# Editing a nanobody against 7,8-dihydroneopterin aldolase

Target, bacterial 7,8-dihydroneopterin aldolase: MSRVVLEGLEFHARHGVFESEAALGARFVVDAELHWAFAGIADDLAAAVNYAAVYASIREEVTGERHLLIEVLADRIARRLLREHGRLEAVTVRVHKPFAPLPGVFRDVYAELTLRAGE

Starting nanobody, numbered sequentially along the chain: EVQLVESGGGLVQPGGSLTLSCAASGFTDGISIDAWYRQAPGKKRELVAGIFGESNGQYDDSVKGRFTISRDNAKNSVYLQMNSLRAEDTAVYYCAREYLDPSLRVKRVWGQGTLVTVSS

Predicted starting complex, target first:
């Protein structure tokens, strides 16, 4: 299955359970894999999933309503992209919280969700 | 139970620098955020800076670029480096920790505060 990937989309957002997270925010990163069949399509913007529109939808979800759980944010993004882009056969969304308030040194924390059209 | 003790407050001239320390006693398992608040006379206590995880500092716009929050886990301590101090930074500064209790409720503990006066 072919895909277009938006990788490493960075946002300042306020997700998390703590009041200081809500007040100050932190960096979040989103990846989106857009699965749709594009082998042999015409060289025309109308023939493709508009990934600029995908980016805008992701930005609106991440920087809009605050959520306690990144799993919820990932689910909302995935469902929105499937709803808005009828060509998509599936979408994989990763929401990263690299500055999760864990006691220790680590590179990343993320939630990953794959939804297929019709699920 | 966690207790927090601030130190390092004092009188400083405008443009000067000061380092506040917050020593924690006791232990918090799981996720937590340490933060500095301040309360000027006649004003509400306001969040100044928070440290997310080991090293990620986030700041209120009024102090961004002048204040730096840091943590030393070996000493169970949090610091606030305050540079380019202004008269409006005069306040009692409080250290706080947000954490989850065993019932998964968000709790906050406060230190007793340390006075910073920025005056000629």
């Amino acid at each position: 299955m072919s895909r277009v990937v938006l990788e490493g989309l960075e946002f300042h957002a306020r997700h998390g359970v703590f009041e200081s997270e809500a007040a100050l925010g932190a960096r979040f990163v989103v990846d989106a894999e857009l699965h749709w069949a594009f082998a042999g399509i015409a060289d025309d913007l109308a023939a493709a999933v508009n990934y600029a529109a995908v980016y805008a939808s992701i930005r609106e979800e991440v920087t809009g309503e605050r959520h306690l759980l990144i799993e919820v944010l990932a689910d909302r993004i995935a469902r929105r992209l499937l709803r808005e882009h009828g060509r998509l056969e599936a979408v994989t969304v990763r929401v990263h919280k690299p500055f999760a308030p864990l006691p220790g040194v680590f590179r990343d924390v993320y939630a990953e969700l794959t939804l297929r059209a019709g699920e | 139970e966690v207790q927090l003790v601030e130190s390092g407050g004092g009188l400083v001239q405008p443009g000067g620098s000061l380092t506040l320390s917050c020593a924690a006693s006791g232990f918090t398992d799981g996720i937590s955020i340490d933060a500095w608040y301040r309360q000027a006379p006649g004003k509400k206590r306001e969040l100044v800076a928070g440290i997310f995880g080991e090293s990620n500092g986030q700041y209120d716009d009024s102090v961004k670029g002048r204040f730096t929050i840091s943590r030393d886990n070996a000493k169970n301590s949090v610091y606030l480096q305050m540079n380019s101090l202004r008269a409006e930074d005069t306040a009692v500064y409080y250290c706080a920790r947000e954490y989850l209790d065993p019932s998964l409720r968000v709790k906050r503990v406060w230190g007793q505060g340390t006075l910073v006066t920025v005056s000629s």

All structures and effects on binding described here are computed predictions, not measurements.

## Design 1: S32N, I33V, F52L

In the starting nanobody, our first baseline, S32 forms a backbone-to-backbone hydrogen bond with target P101. I33 rests against target F18, E21 and P101, and F52 against S20, E21, L24 and A26.

The edited design underperforms in silico. N32 keeps the backbone bond, but V33 trades target E21 for S20, and L52 only grazes the surface. The smaller side chains probably fill this space less well.

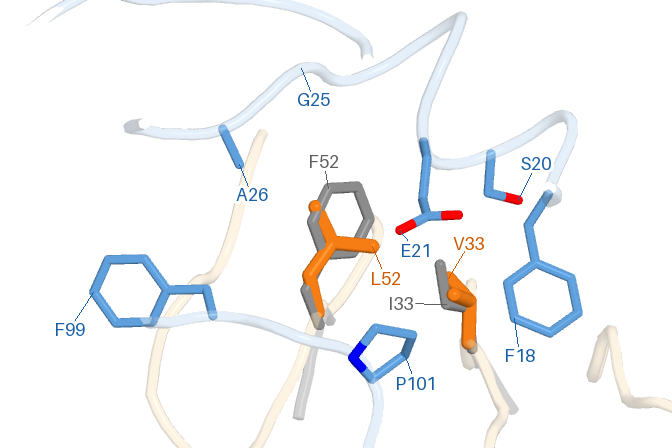
F52L and I33V, with old side chains in gray and new ones in orange, near target F18, E21 and P101 in blue. In every panel, a dashed line is a polar contact in that particular model; the discussion ignores those that don't recur across predictions.

## Design 2: G53F, Q58N

In CDR2, G53 skims the target loop from F99 to L102, while Q58 lies against target L24 and G25.

This pair underperforms the baseline by a wide margin in silico. No reliable pose emerges, so contacts cannot show whether the added ring or the shorter amide is responsible.

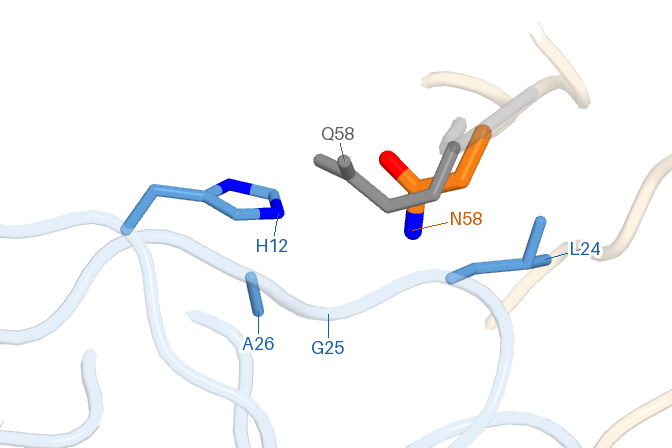
Q58N beside target L24, G25 and A26.

## Design 3: I31F, S32M, E98Y

Binder I31 nestles against target F18, P101 and L102, and S32 bonds to the P101 backbone. In CDR3, E98 touches target F18 and E19 and hydrogen-bonds to the E19 and S20 backbone and the S20 side chain.

In silico, the design underperforms badly and has no dependable pose. Tyrosine may be unable to replace the carboxylate's hydrogen bonds, though crowding in CDR1 is also possible.

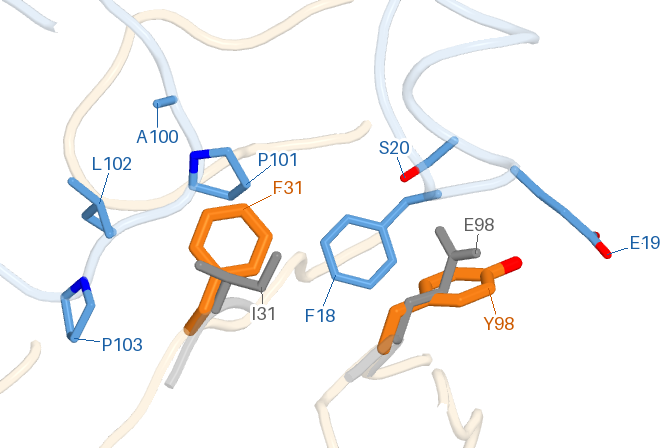
I31F and E98Y, laid onto the baseline pose, near target F18, E19, S20 and P101.

## Design 4: N56W, L100Y, R108H

Binder N56 touches target F99, L100 touches target F18, and R108 forms a salt bridge with target E19.

The combination underperforms in silico. W56 adds contact with target A26 and Y100 with V17, while H108 hydrogen-bonds to E19. Histidine is mostly neutral, so losing the salt bridge may cost more than the new contacts return.

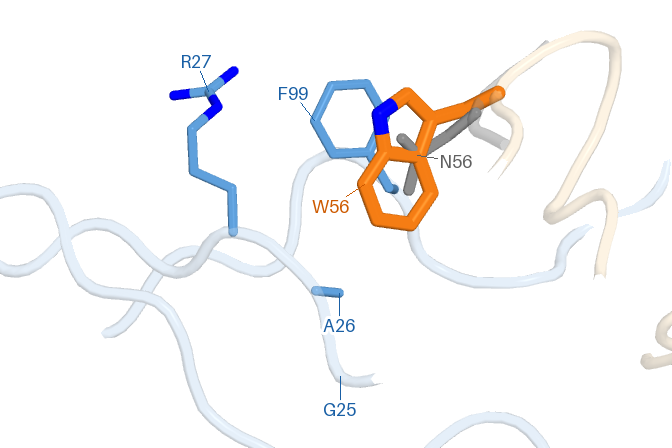
N56W near target A26 and F99.

## Design 5: G50H, G53M

Both CDR2 glycines make only faint contact, G50 with target L24 and G53 with the loop from F99 to L102.

With side chains added, the design strongly underperforms in silico. H50 reaches target S20 and L24, and M53 reaches P103, but the pose shifts and binder S32 and I33 lose their hold on target P101. The extra bulk seems to displace CDR1.

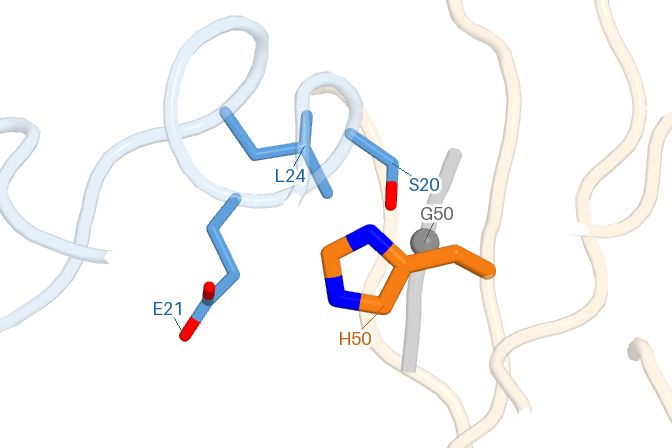
G50H near target S20, E21 and L24.

## Design 6: F52T, G53F, E54Q

Binder F52 leans on target A26 and the helix bearing S20, E21 and L24. G53 skims the loop around target P101, and E54 brushes G104 and V105.

This design outperforms the baseline in silico, and all three edits carry forward. T52 meets target P101, and F53 covers P103 and G104. Q54 lies against target V105 and F106 and hydrogen-bonds to the backbone of P98 and F106. Elsewhere, binder Y37 gains a hydrogen bond to target E19, while L100 loosens from F18.

Closer engagement of the target loop is the likely benefit, as aromatic rings suit proline surfaces. G53F also appears in design 2, so its value may depend on the accompanying edits.

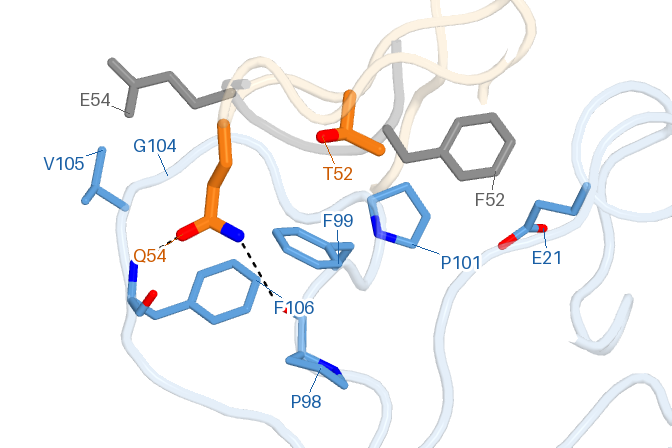
F52T and E54Q near target P98, P101, V105 and F106.

## Design 7: I31V, Y99F

In the new baseline, I31 contacts target F18, P101 and L102, while Y99 hardly reaches F18.

The result roughly matches the baseline in silico, and neither edit is kept. V31 retains the same partners and F99 of the binder stays peripheral, suggesting that the removed methyl and hydroxyl groups contribute little.

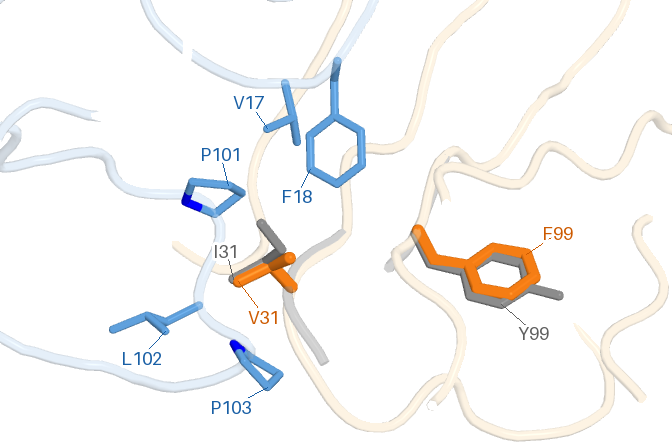
I31V and Y99F near target F18, P101 and L102.

## Design 8: I33P, G50P

Binder I33 sits against target F18, E21 and P101, and G50 grazes target L24.

The double proline design underperforms severely in silico and cannot be placed with confidence. Proline restricts the backbone and removes its amide hydrogen, so either edit could distort the binding loops.

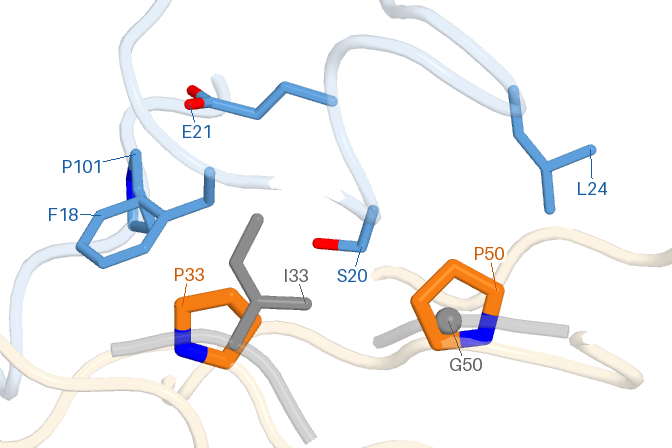
I33P and G50P near target F18, E21, L24 and P101.

## Design 9: I31P, Q54I, L100R

Binder I31 spans target F18, P101 and L102, Q54 bonds to the backbone of target P98 and F106, and L100 brushes F18.

Together the edits underperform in silico. R100 gains contact with target F18, but P31 loses P101 and L102, and I54 touches target F99 and F106 without hydrogen bonds. A looser fit to the loop is a plausible cause.

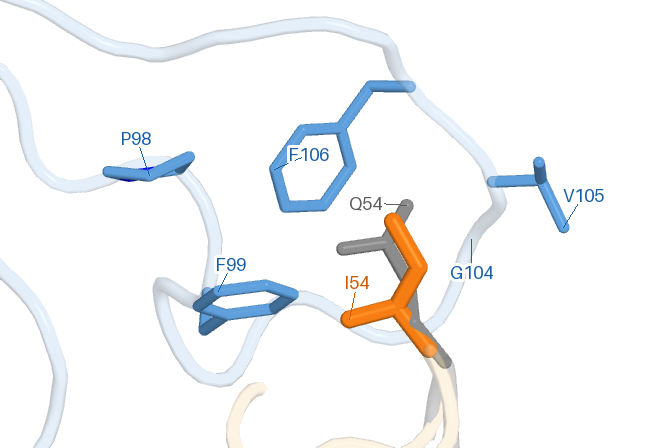
Q54I near target P98, F99 and F106.

## Design 10: T52S, Y59W, L100N

Binder T52 rests on target P101, whereas Y59 and L100 only graze target L24 and F18, respectively.

In silico, this design underperforms heavily. Serine and asparagine remove nonpolar surface and tryptophan adds bulk, but without a trustworthy pose the cause stays open.

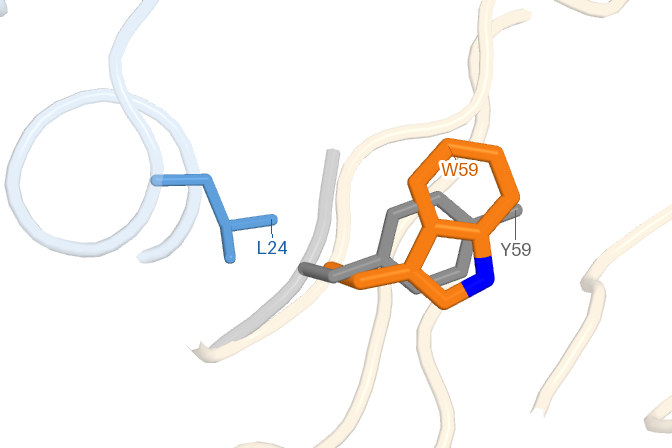
Y59W beside target L24.

## Design 11: S32Q, F53G

Binder S32 bonds through its backbone to target P101, and F53 covers target P103 and G104.

The design underperforms the baseline in silico. Q32 preserves the backbone bond, but G53 merely brushes target L102, and binder Q54 loses its bond to P98. New hydrogen bonds from binder T52 and N73 to the loop apparently do not compensate. The missing ring is the likelier cause, although it is not tested alone.

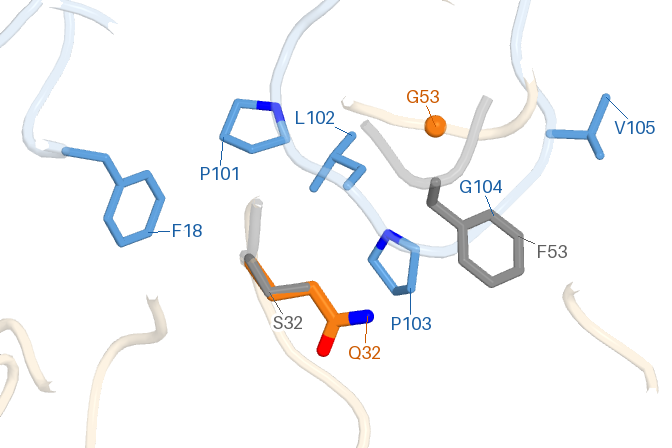
F53G and S32Q near target P101, L102, P103 and G104.

## Design 12: Q54W, L100Y, R108N

Binder Q54 bonds to the target backbone at P98 and F106, L100 skims target F18, and R108 pairs with E19.

These edits underperform by a large margin in silico, leaving no credible pose. Asparagine cannot form the salt bridge and tryptophan may crowd the loop, but both explanations are conjecture.

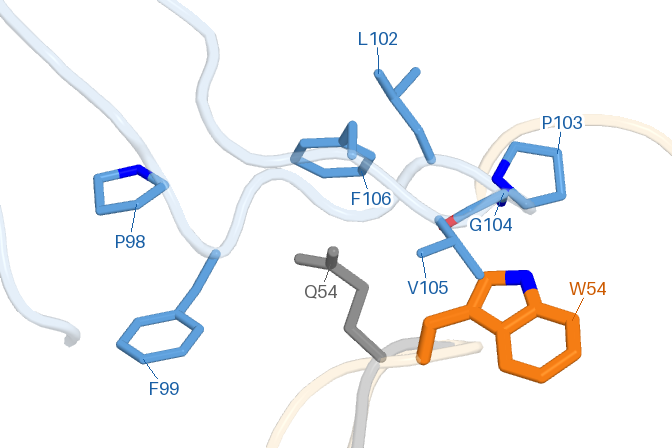
Q54W near target P98, V105 and F106.

## Design 13: G30Y, I33W, N56W

Binder G30 lightly touches target P103, I33 contacts F18, E21 and P101, and N56 lies on target F99.

With these aromatics, the design greatly underperforms in silico. Y30 makes little contact, while W33 adds target S20 and W56 adds A26. However, binder Q54 loses its bond to target P98, and Q58 leaves G25. The large rings may disturb the fit around them.

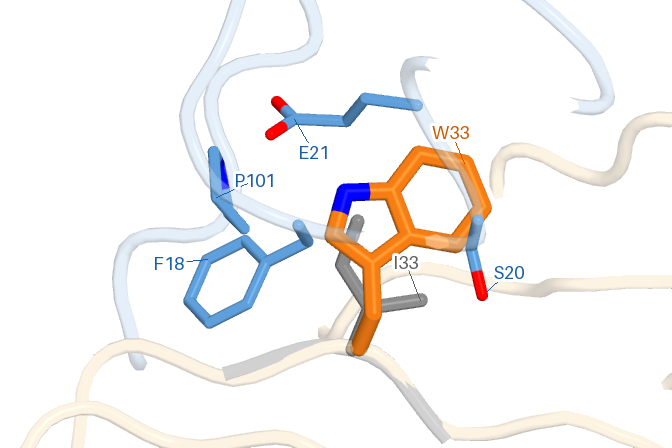
I33W near target F18, S20, E21 and P101.

## Design 14: T52F, Q54E, R108K

Binder T52 and Q54, which engage the target loop at P101 and at P98, V105 and F106, revert to their starting residues. R108, the partner of target E19, becomes lysine.

The design underperforms sharply in silico. K108 keeps the salt bridge, but F52 turns to target E21 and E54 finds no stable contact. Glutamate cannot donate hydrogen bonds and is costly to bury, which may explain its poor fit to this loop.

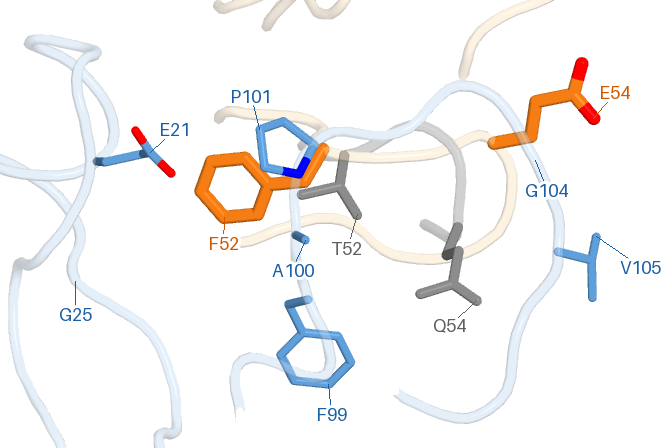
Q54E and T52F near target E21, P101, G104 and V105.

## Design 15: Q54V, Q58S, E98N

Binder Q54 hydrogen-bonds to target P98 and F106, Q58 contacts L24 and G25, and binder E98 hydrogen-bonds to target E19 and S20.

In silico, the shortened side chains underperform the baseline by far. V54 only grazes the loop, S58 keeps just target L24, and N98 keeps just F18. A carboxylate suits the exposed backbone amides at the start of a helix, so losing E98 may be especially costly.

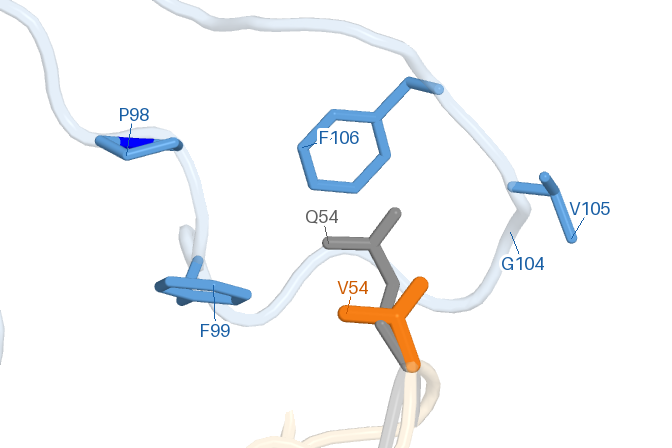
Q54V near target F99, V105 and F106.

## Design 16: T52Y, Q58E

Binder T52 touches target P101, and Q58 lies along target L24 and G25.

This pair underperforms steeply in silico. Y52 leaves P101 for target E21, A26 and F99 and bonds to the G25 backbone. Meanwhile, E58 retains only L24, and binder N56 loses target F99. The tyrosine seems to make its contacts at its neighbors' expense.

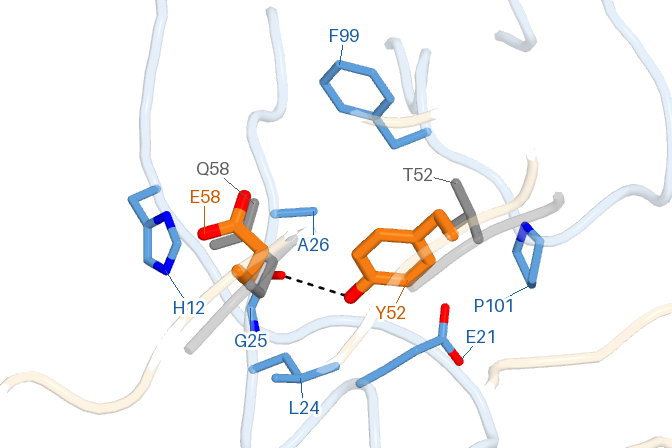
T52Y and Q58E near target L24, G25, F99 and P101.

## Design 17: I31M, Q54G

Binder I31 contacts target F18, P101 and L102. Q54 rests on target V105 and F106 and bonds to the loop backbone.

The design performs about level with the baseline in silico and is not adopted. M31 keeps the same partners, G54 scarcely touches target G104, and binder L100 regains F18. The lost contacts do not account for a tie. Either the Q54 hydrogen bonds are dispensable or other changes offset their loss.

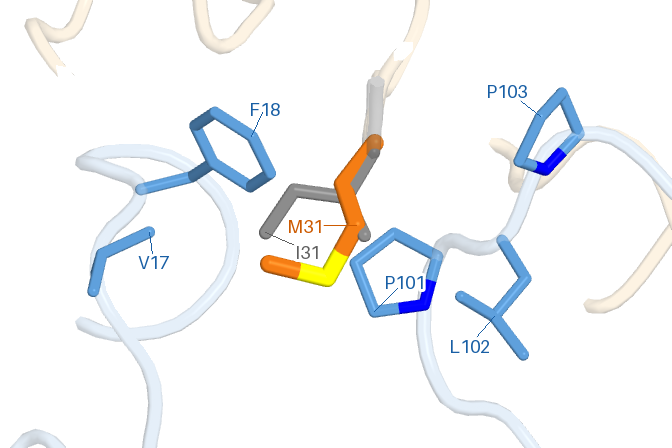
I31M near target F18, P101 and L102.

## Design 18: Q58E, V106P

Binder Q58 contacts target L24 and G25, and V106 in CDR3 contacts target V17 and F18.

In silico, this design outperforms the baseline, and both edits are kept. E58 holds the same partners, while P106 touches only F18. Binder L100 regains target F18, and R108 lies less closely against E19 but keeps its salt bridge.

The contacts offer no clear explanation. Proline may stiffen CDR3 in a useful shape, or glutamate may complement nearby target R27. The shared Q58E edit also points to T52Y as the likelier problem in design 16.

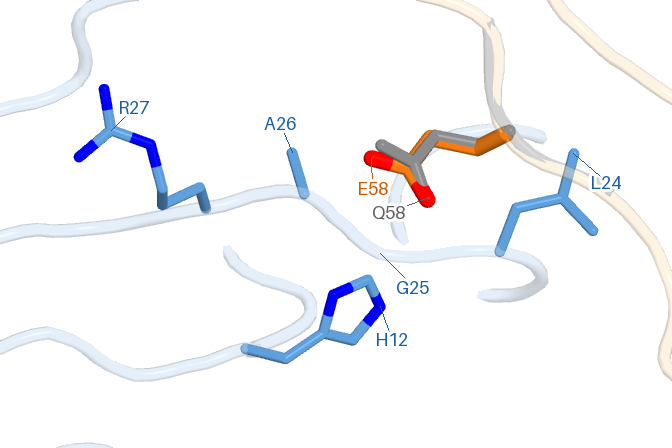
Q58E near target L24, G25 and R27.

## The final design

Design 18 is the best overall. It carries F52T, G53F, E54Q, Q58E and V106P, far outperforms the starting nanobody in silico, and has a confidently predicted interface.

Final sequence: EVQLVESGGGLVQPGGSLTLSCAASGFTDGISIDAWYRQAPGKKRELVAGITFQSNGEYDDSVKGRFTISRDNAKNSVYLQMNSLRAEDTAVYYCAREYLDPSLRPKRVWGQGTLVTVSS

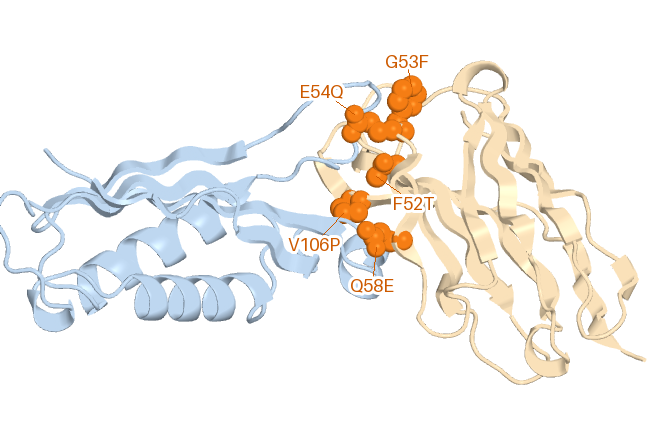
The final complex, with the target in pale blue, the binder in pale orange and side chains that differ from the start as orange spheres.

## What this target wants from a binder

The predictions favor a binder that holds both the target's F18 to G25 stretch and its P98 to F106 loop. Between them, CDR1 suits an aliphatic residue at 31 (isoleucine, valine or methionine), isoleucine at 33, and a backbone hydrogen bond from 32 to target P101. At the helix, the favored designs keep the carboxylate of binder E98 and the positive charge of R108, with binder L47 against target S20 and L24.

Along the loop, the predictions favor a compact threonine at binder position 52, an aromatic ring at 53 and asparagine at 56. Glutamine fits at 54, although glycine is tolerated alongside I31M. Glutamate at binder position 58 and proline at 106 are favored as a pair.

Designs fare worse in silico when they put prolines at 31, 33 or 50, add large rings to CDR1 or position 56, place an aromatic at 52 beside F53, or remove the charge at 98 or 108. Each of these warnings comes from combined edits, so no single substitution is proven responsible. Across the designs, added contacts often fail to improve predicted binding when existing ones are displaced.